Designing a minibinder for a Dysgonomonas DUF5017 protein

The binder covers a surface of loops and strands on a DUF5017 domain-containing protein from unclassified Dysgonomonas, where aromatic side chains lie among serines and charged residues. All structures and binding effects here are inferred by computation, not observed.

Target sequence: MRKLMSIILTLSLLSTLFGCDKNENATNLAYGFGCSVLDQNGNDLFDPASIGWIDTARIEIYHMINGEAIPYFKSMQYSSSMAFISKGYSFWRPDENITGSNLEMSVSVSWYLDNEGKSTTIIKWNEQEADTISILVERTANSYIGKKYWINGDENIDWINKGDYLVKIVKTRE

Starting binder, 68 residues: MKPIADTAELEVNGKEFEVDVTAIKEDDGIVALINGPLRDKKSGERPTPDDLEKIQKKAREIAKELFS

The predicted pose of the binder on its target:
């Protein structure tokens, strides 16, 4: 009797934890992309003092949707409550007295998964340079999880463990 | 339906994060994707697992309001 009551209570509690069709599959951040961009000498290409610097105000994000490169502002409907207008990327700007490290770019990668489950985003740095980021995404009961990543089709990216999607991209300058 | 883009400054555990939220309406619920990586605006620290859980909760609340 006691063991049966304990088993029934345990099963009932477990059912409460798992009994919702809308469990926790919404909102888990489990894939993303961020980077630093350096020249071959380690100079921060987001710094205006660097030769061949990238003007962060002119970067464009494209989402691949159904085979087409769609600009971020067309792939999304903007909320009237936005704290700031997003172009699909942001930069972490450290306190200049604390870090002195390179600027880090955070990207809003494509929400669209193709038939293979891949999210593909194009970062257009300027008129001459772009990088393509692809992420194989698996949907679980309560998350979307990035399983494999490519930059320009190269899967040899040293992807740091979960929760850290930051890579270093090197672009040759004079 | 296109996803809705929103932005928010979220305070969790005494830290402050700027977050892009991509709100997606699906047949069986609402999905809130957020950009990453994130850093506390003051310290530059990455979110802890507890920080991230709270950020994700707030992002879901935002997405739900956008579709309400």
């Amino acid at each position: 009797m006691r063991k049966l009551m304990s088993i029934i209570l345990t099963l009932s509690l477990l059912s409460t934890l798992f009994g919702c069709d809308k469990n926790e599959n919404a909102t888990n951040l489990a894939y993303g992309f961020g980077c630093s961009v350096l020249d071959q000498n380690g100079n921060d290409l987001f710094d205006p003092a660097s030769i061949g610097w990238i003007d962060t105000a002119r970067i464009e994000i494209y989402h691949m949707i159904n085979g087409e490169a769609i600009p971020y502002f067309k792939s999304m409907q903007y909320s009237s409550s936005m704290a700031f207008i997003s172009k699909g990327y942001s930069f972490w700007r450290p306190d200049e007295n604390i870090t002195g490290s390179n600027l880090e770019m955070s990207v809003s990668v494509s929400w669209y998964l193709d038939n293979e489950g891949k999210s593909t985003t194009i970062i257009k740095w300027n008129e001459q340079e772009a990088d393509t980021i692809s992420i194989l995404v698996e949907r679980t009961a309560n998350s979307y999880i990035g399983k494999k990543y490519w930059i320009n089709g190269d899967e040899n990216i040293d992807w740091i463990n979960k929760g850290d999607y930051l890579v270093k991209i090197v672009k040759t300058r004079e | 339906m296109k996803p809705i883009a929103d932005t928010a400054e979220l305070e969790v555990n005494g830290k402050e994060f700027e977050v892009d939220v991509t709100a997606i309406k699906e047949d069986d619920g609402i999905v809130a994707l957020i950009n990453g990586p994130l850093r506390d605006k003051k310290s530059g620290e990455r979110p802890t697992p507890d920080d991230l859980e709270k950020i994700q909760k707030k992002a879901r609340e935002i997405a739900k309001e956008l579709f309400s």

Each round applies two swaps to the current lead, initially the starting binder, and compares the result with that lead. Paired swaps share their outcome, so explanations are inferences.

Q: What is the expected effect of D28N with L66W?

A: They are expected to diminish binding. Neutralizing loop residue 28 removes its salt bridge with target R139. The helix tryptophan packs against and hydrogen-bonds to target S79, but binder A5 loses its backbone bond there. These losses may outweigh the new contacts.

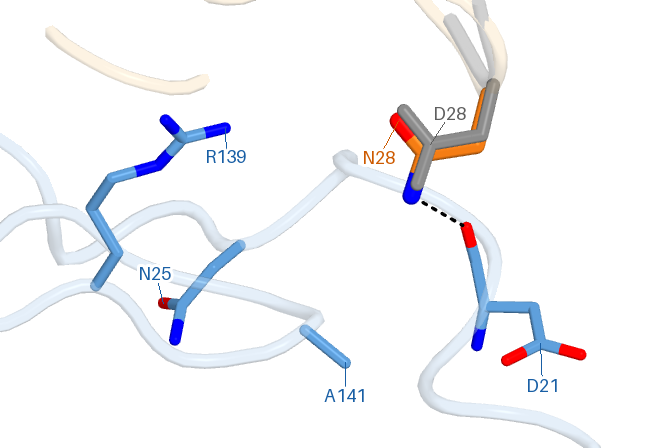
D28N near target D21, N25, R139 and A141, with the old side chain gray, the new one orange and target residues blue. Here and below, any dashes link polar atoms that lie close in one sampled model; some don't hold up in repeat predictions, and the text doesn't count them.

Q: Would I24T with L66F make the binder better?

A: Probably not; it looks far worse. I24 in strand 2 grazes target W111, and L66 grazes target S79. Neither replacement keeps a steady contact, and binder P37 leaves target S106. Such small contact changes hardly explain so large a decline.

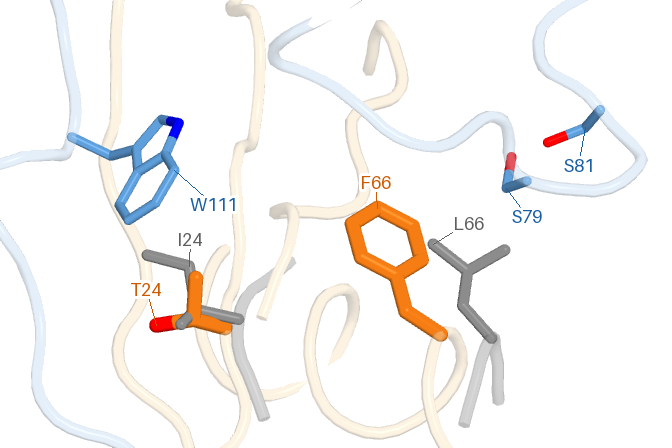
I24T and L66F near target S79, S81 and W111.

Q: What do P3M and D20E do to predicted affinity?

A: They lower it, and the binder shifts. Methionine keeps the loop proline's packing on target M76 and W111 but loses the backbone bond to Q77. In strand 2, the longer E20 hydrogen-bonds to target Y72 and S108, while binder K2 and R46 lose polar contacts. Proline's rigidity may help position the N-terminus.

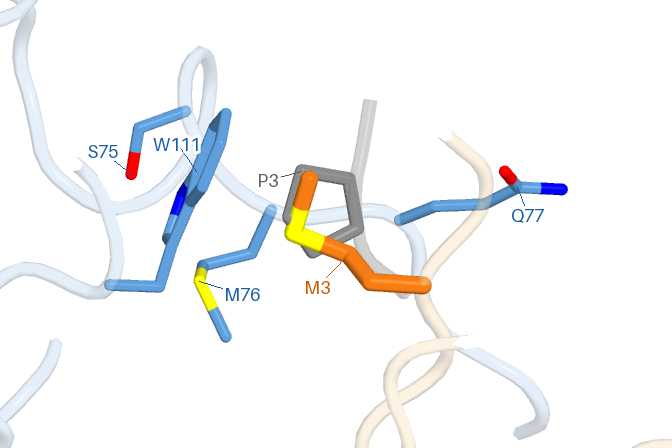
P3M near target S75, M76, Q77 and W111.

Q: Is D20A with A32H a predicted gain, loss or neutral change?

A: A loss. A20 packs on target F84. In strand 3, the bulkier H32 packs on target T27 and bonds to N28, replacing alanine's backbone bond with T27. Binder I4 and D6 stop packing on target S79, a possible cost.

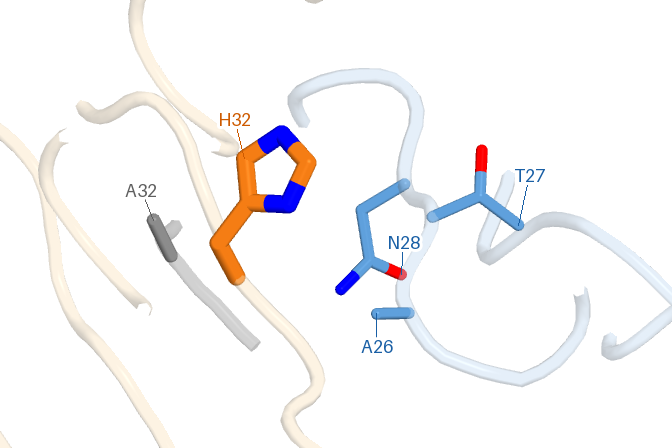
A32H near target A26, T27 and N28.

Q: Is predicted binding lost with Q56R and R60K?

A: No, it is roughly preserved. On the helix, R56 keeps glutamine's contact with target N28 but drops T27, while K60 rests on target A26 as arginine did. Long polar side chains seem fairly interchangeable here. The starting binder remains the current lead.

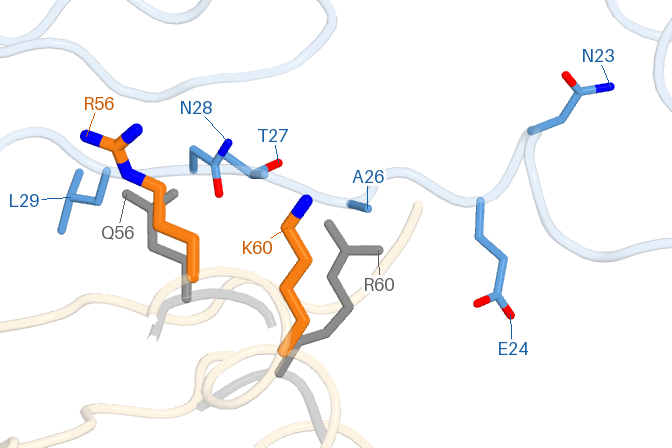
Q56R and R60K near target N23, E24 and A26 through L29.

Q: What verdict would you give E18M with R46T?

A: Neutral; modelled binding is about flat. Position 18 in strand 2 has no steady target contact either way. Loop residue 46 trades its salt bridge with target D164 for simple packing, suggesting that this charge pair is dispensable. Neither swap is kept.

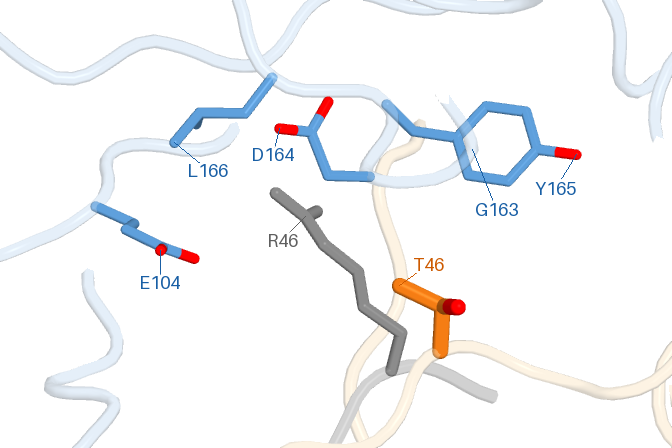
R46T near target E104 and G163 through L166.

Q: How are D20K and R39Y expected to affect binding?

A: They are expected to weaken it. K20 hydrogen-bonds to target S90. In the loop, Y39 still packs on target W92, but a hydrogen bond replaces arginine's salt bridge with E104. Arginine may suit this spot because it can both lie against a ring and pair with an acid.

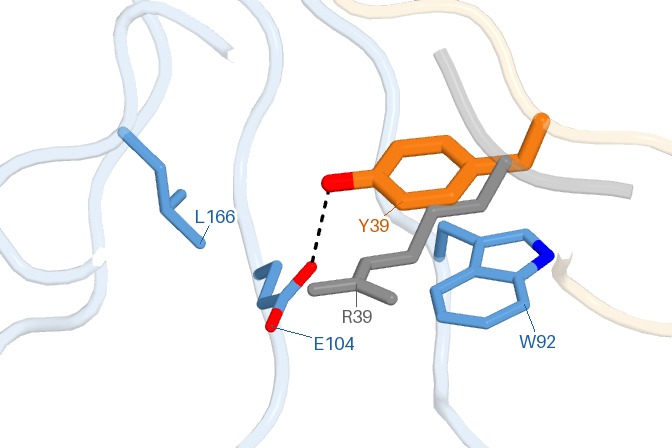
R39Y near target W92, E104 and L166.

Q: Would R39Y with A59N improve the binder?

A: Probably not; it looks worse. Y39 again gives up the salt bridge with target E104, and binder G36 loses its bond to target S106. Helix position 59 has no steady target contact before or after. Recurring with a different partner makes R39Y the likelier cause, though it is never tried alone.

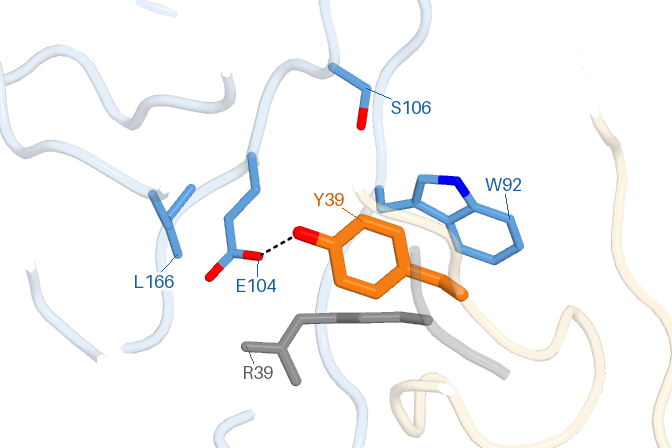
R39Y near target W92, E104, S106 and L166.

Q: What happens to predicted affinity with P3L and D40Y?

A: It drops sharply, and the binder has no reliably modelled placement. The original P3 contacts target M76, Q77 and W111, while loop residue D40 only brushes W92. Losing proline may again matter, but there are no dependable new contacts to explain the result.

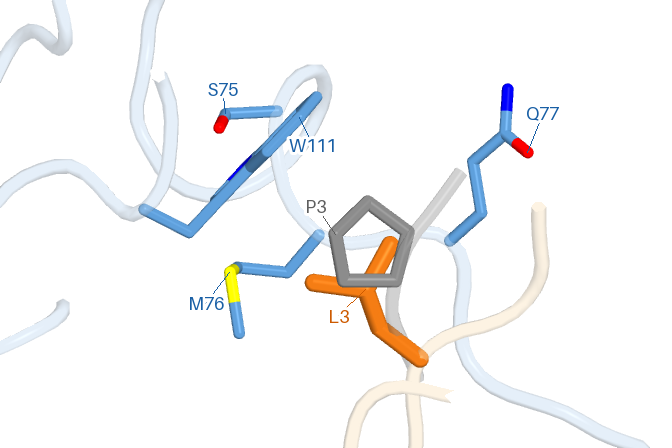
P3L near target S75, M76, Q77 and W111.

Q: How would you label E26D with I30Y: predicted gain, loss or neutral?

A: Neutral. In strand 2, the shorter D26 keeps both the salt bridge with target R139 and the hydrogen bond to Y144, so either acid seems to serve. In strand 3, Y30 merely skims target A26 and T27, much as isoleucine skimmed A26. The current lead stands.

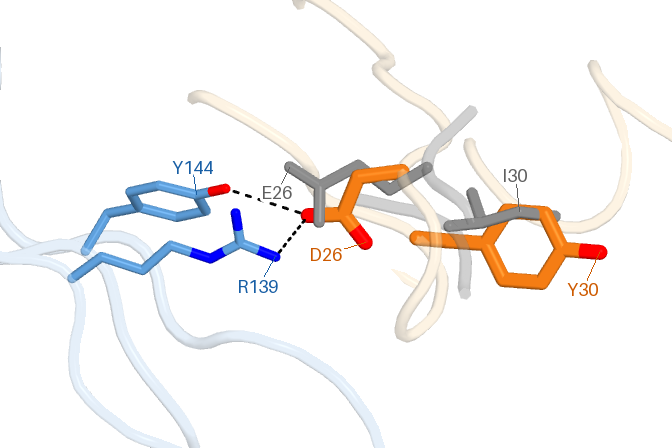
E26D and I30Y, with target R139 and Y144 drawn.

Q: Do D6I and R46Y cost predicted binding?

A: Yes, it declines, and the binder moves. In strand 1, I6 packs on target M82 but cannot supply aspartate's hydrogen bond to S81, and binder I4 and A5 lose contacts with target S79. Y46 exchanges the salt bridge with target D164 for packing on Y165. Since losing that bridge was tolerated earlier, the disturbed strand is a plausible cause.

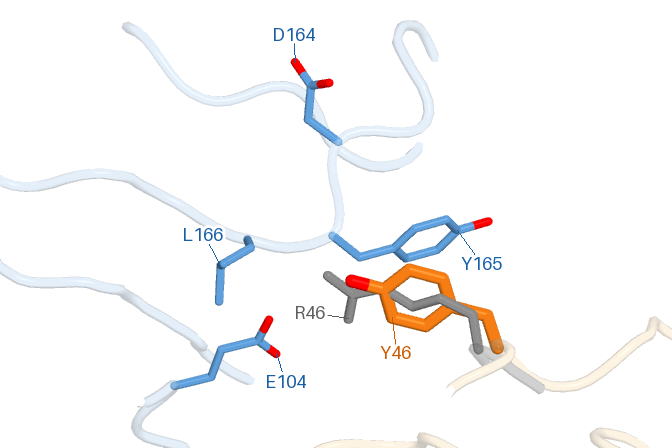
R46Y near target E104, D164, Y165 and L166.

Q: What is your verdict on A32G with L33I?

A: Unfavourable; computed binding goes down. G32 keeps the backbone bond to target T27, but I33 only grazes target L29, Y31 and W111, whereas leucine packed on Y31. Isoleucine's branching may fit poorly, and glycine may loosen strand 3.

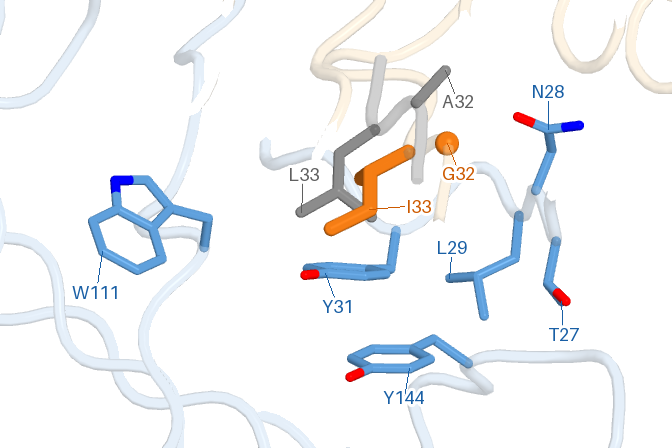
A32G and L33I near target T27, N28, L29, Y31, W111 and Y144.

Q: What effect is expected from A32L with P37L?

A: They are expected to enhance binding. The binder shifts, and residue 32 changes backbone partner from target T27 to N142. Loop residue L37 keeps proline's packing on target S106, adds G34, and forms a backbone hydrogen bond to S106 as binder G36 loses its own. Leucine's reach and backbone NH, which proline lacks, may both help. This becomes the current lead.

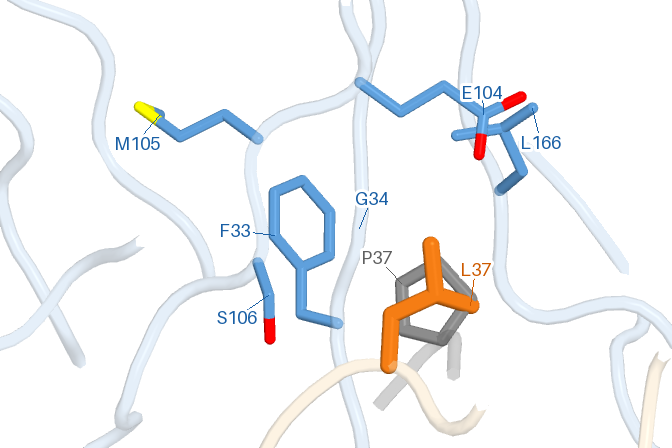
P37L near target F33, G34, E104, M105, S106 and L166.

Q: Would I4S with I30Y make this lead better?

A: Probably not; it looks much worse. In strand 1, small S4 gives up isoleucine's packing on target Q77 and S79, and binder D6 loses its hydrogen bonds to target S79 and S81. Y30 only brushes the target. I30Y appeared in a neutral round, so I4S is more suspect, although that was on a different lead.

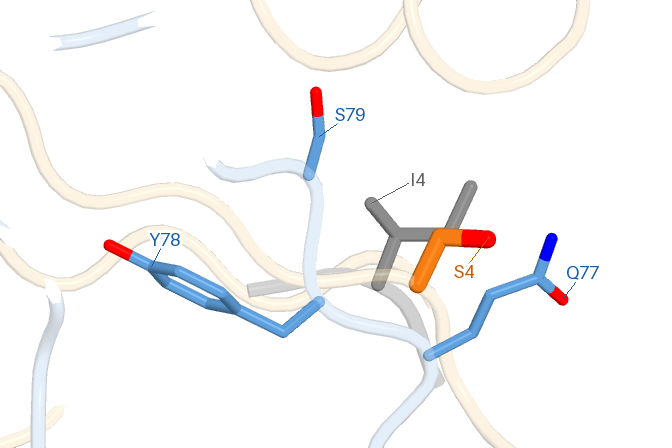
I4S near target Q77, Y78 and S79.

Q: What do L32A and R60E do to predicted affinity?

A: They raise it. The restored A32 keeps the backbone bond to target N142 and adds one to S143. E60 packs on N142, which arginine only grazed. Binder Q56 now bonds to target N142, and binder N35 pairs backbones with target Y31. Smaller side chains may let the strand and helix settle closer. Both swaps are kept.

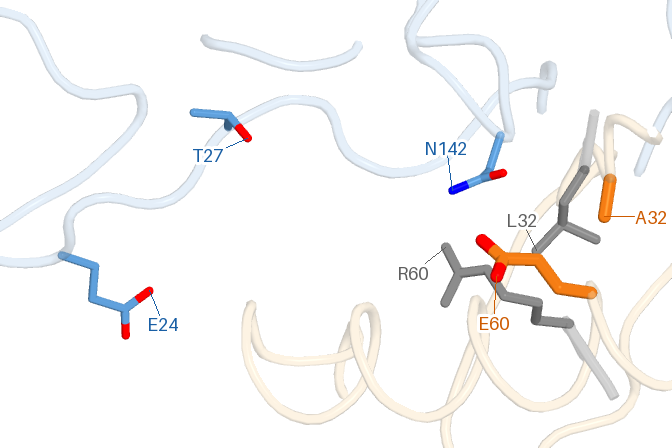
L32A and R60E near target E24, T27 and N142.

This last design is the overall best, with a confidently modelled interface and far better predicted binding than the start. Because position 32 returns to alanine, its only net changes are P37L and R60E.

Final binder: MKPIADTAELEVNGKEFEVDVTAIKEDDGIVALINGLLRDKKSGERPTPDDLEKIQKKAEEIAKELFS

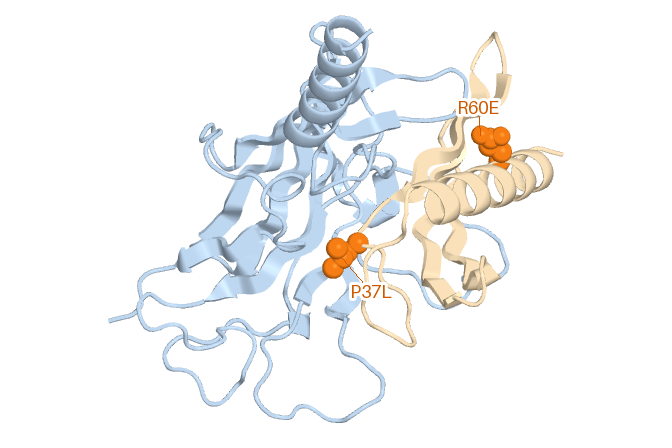
The final complex, with the target pale blue, the binder pale orange and side chains that differ from the start as orange spheres.

What does this target want? The predictions favor an N-terminal segment paired along target Q77 to S79, with rigid P3 against M76 and W111, hydrophobic I4 on Q77, and polar D6 bonding to S79 and S81. In strand 3, they favor small A32 beside target N142 and S143, and L33 against Y31, W111 and Y144, followed by backbone bonds from binder residues 34 to 36 to target Y31.

They also favor leucine at binder position 37 over target G34 and S106, arginine at 39 against W92 and E104, an acid at 26 facing R139, and glutamate at 60 beside N142. Position 46 seems not to need its charge. With the caveat that every swap had a partner, the predictions argue against replacing P3, shrinking I4, making D6 hydrophobic, or putting isoleucine at 33 or tyrosine at 39.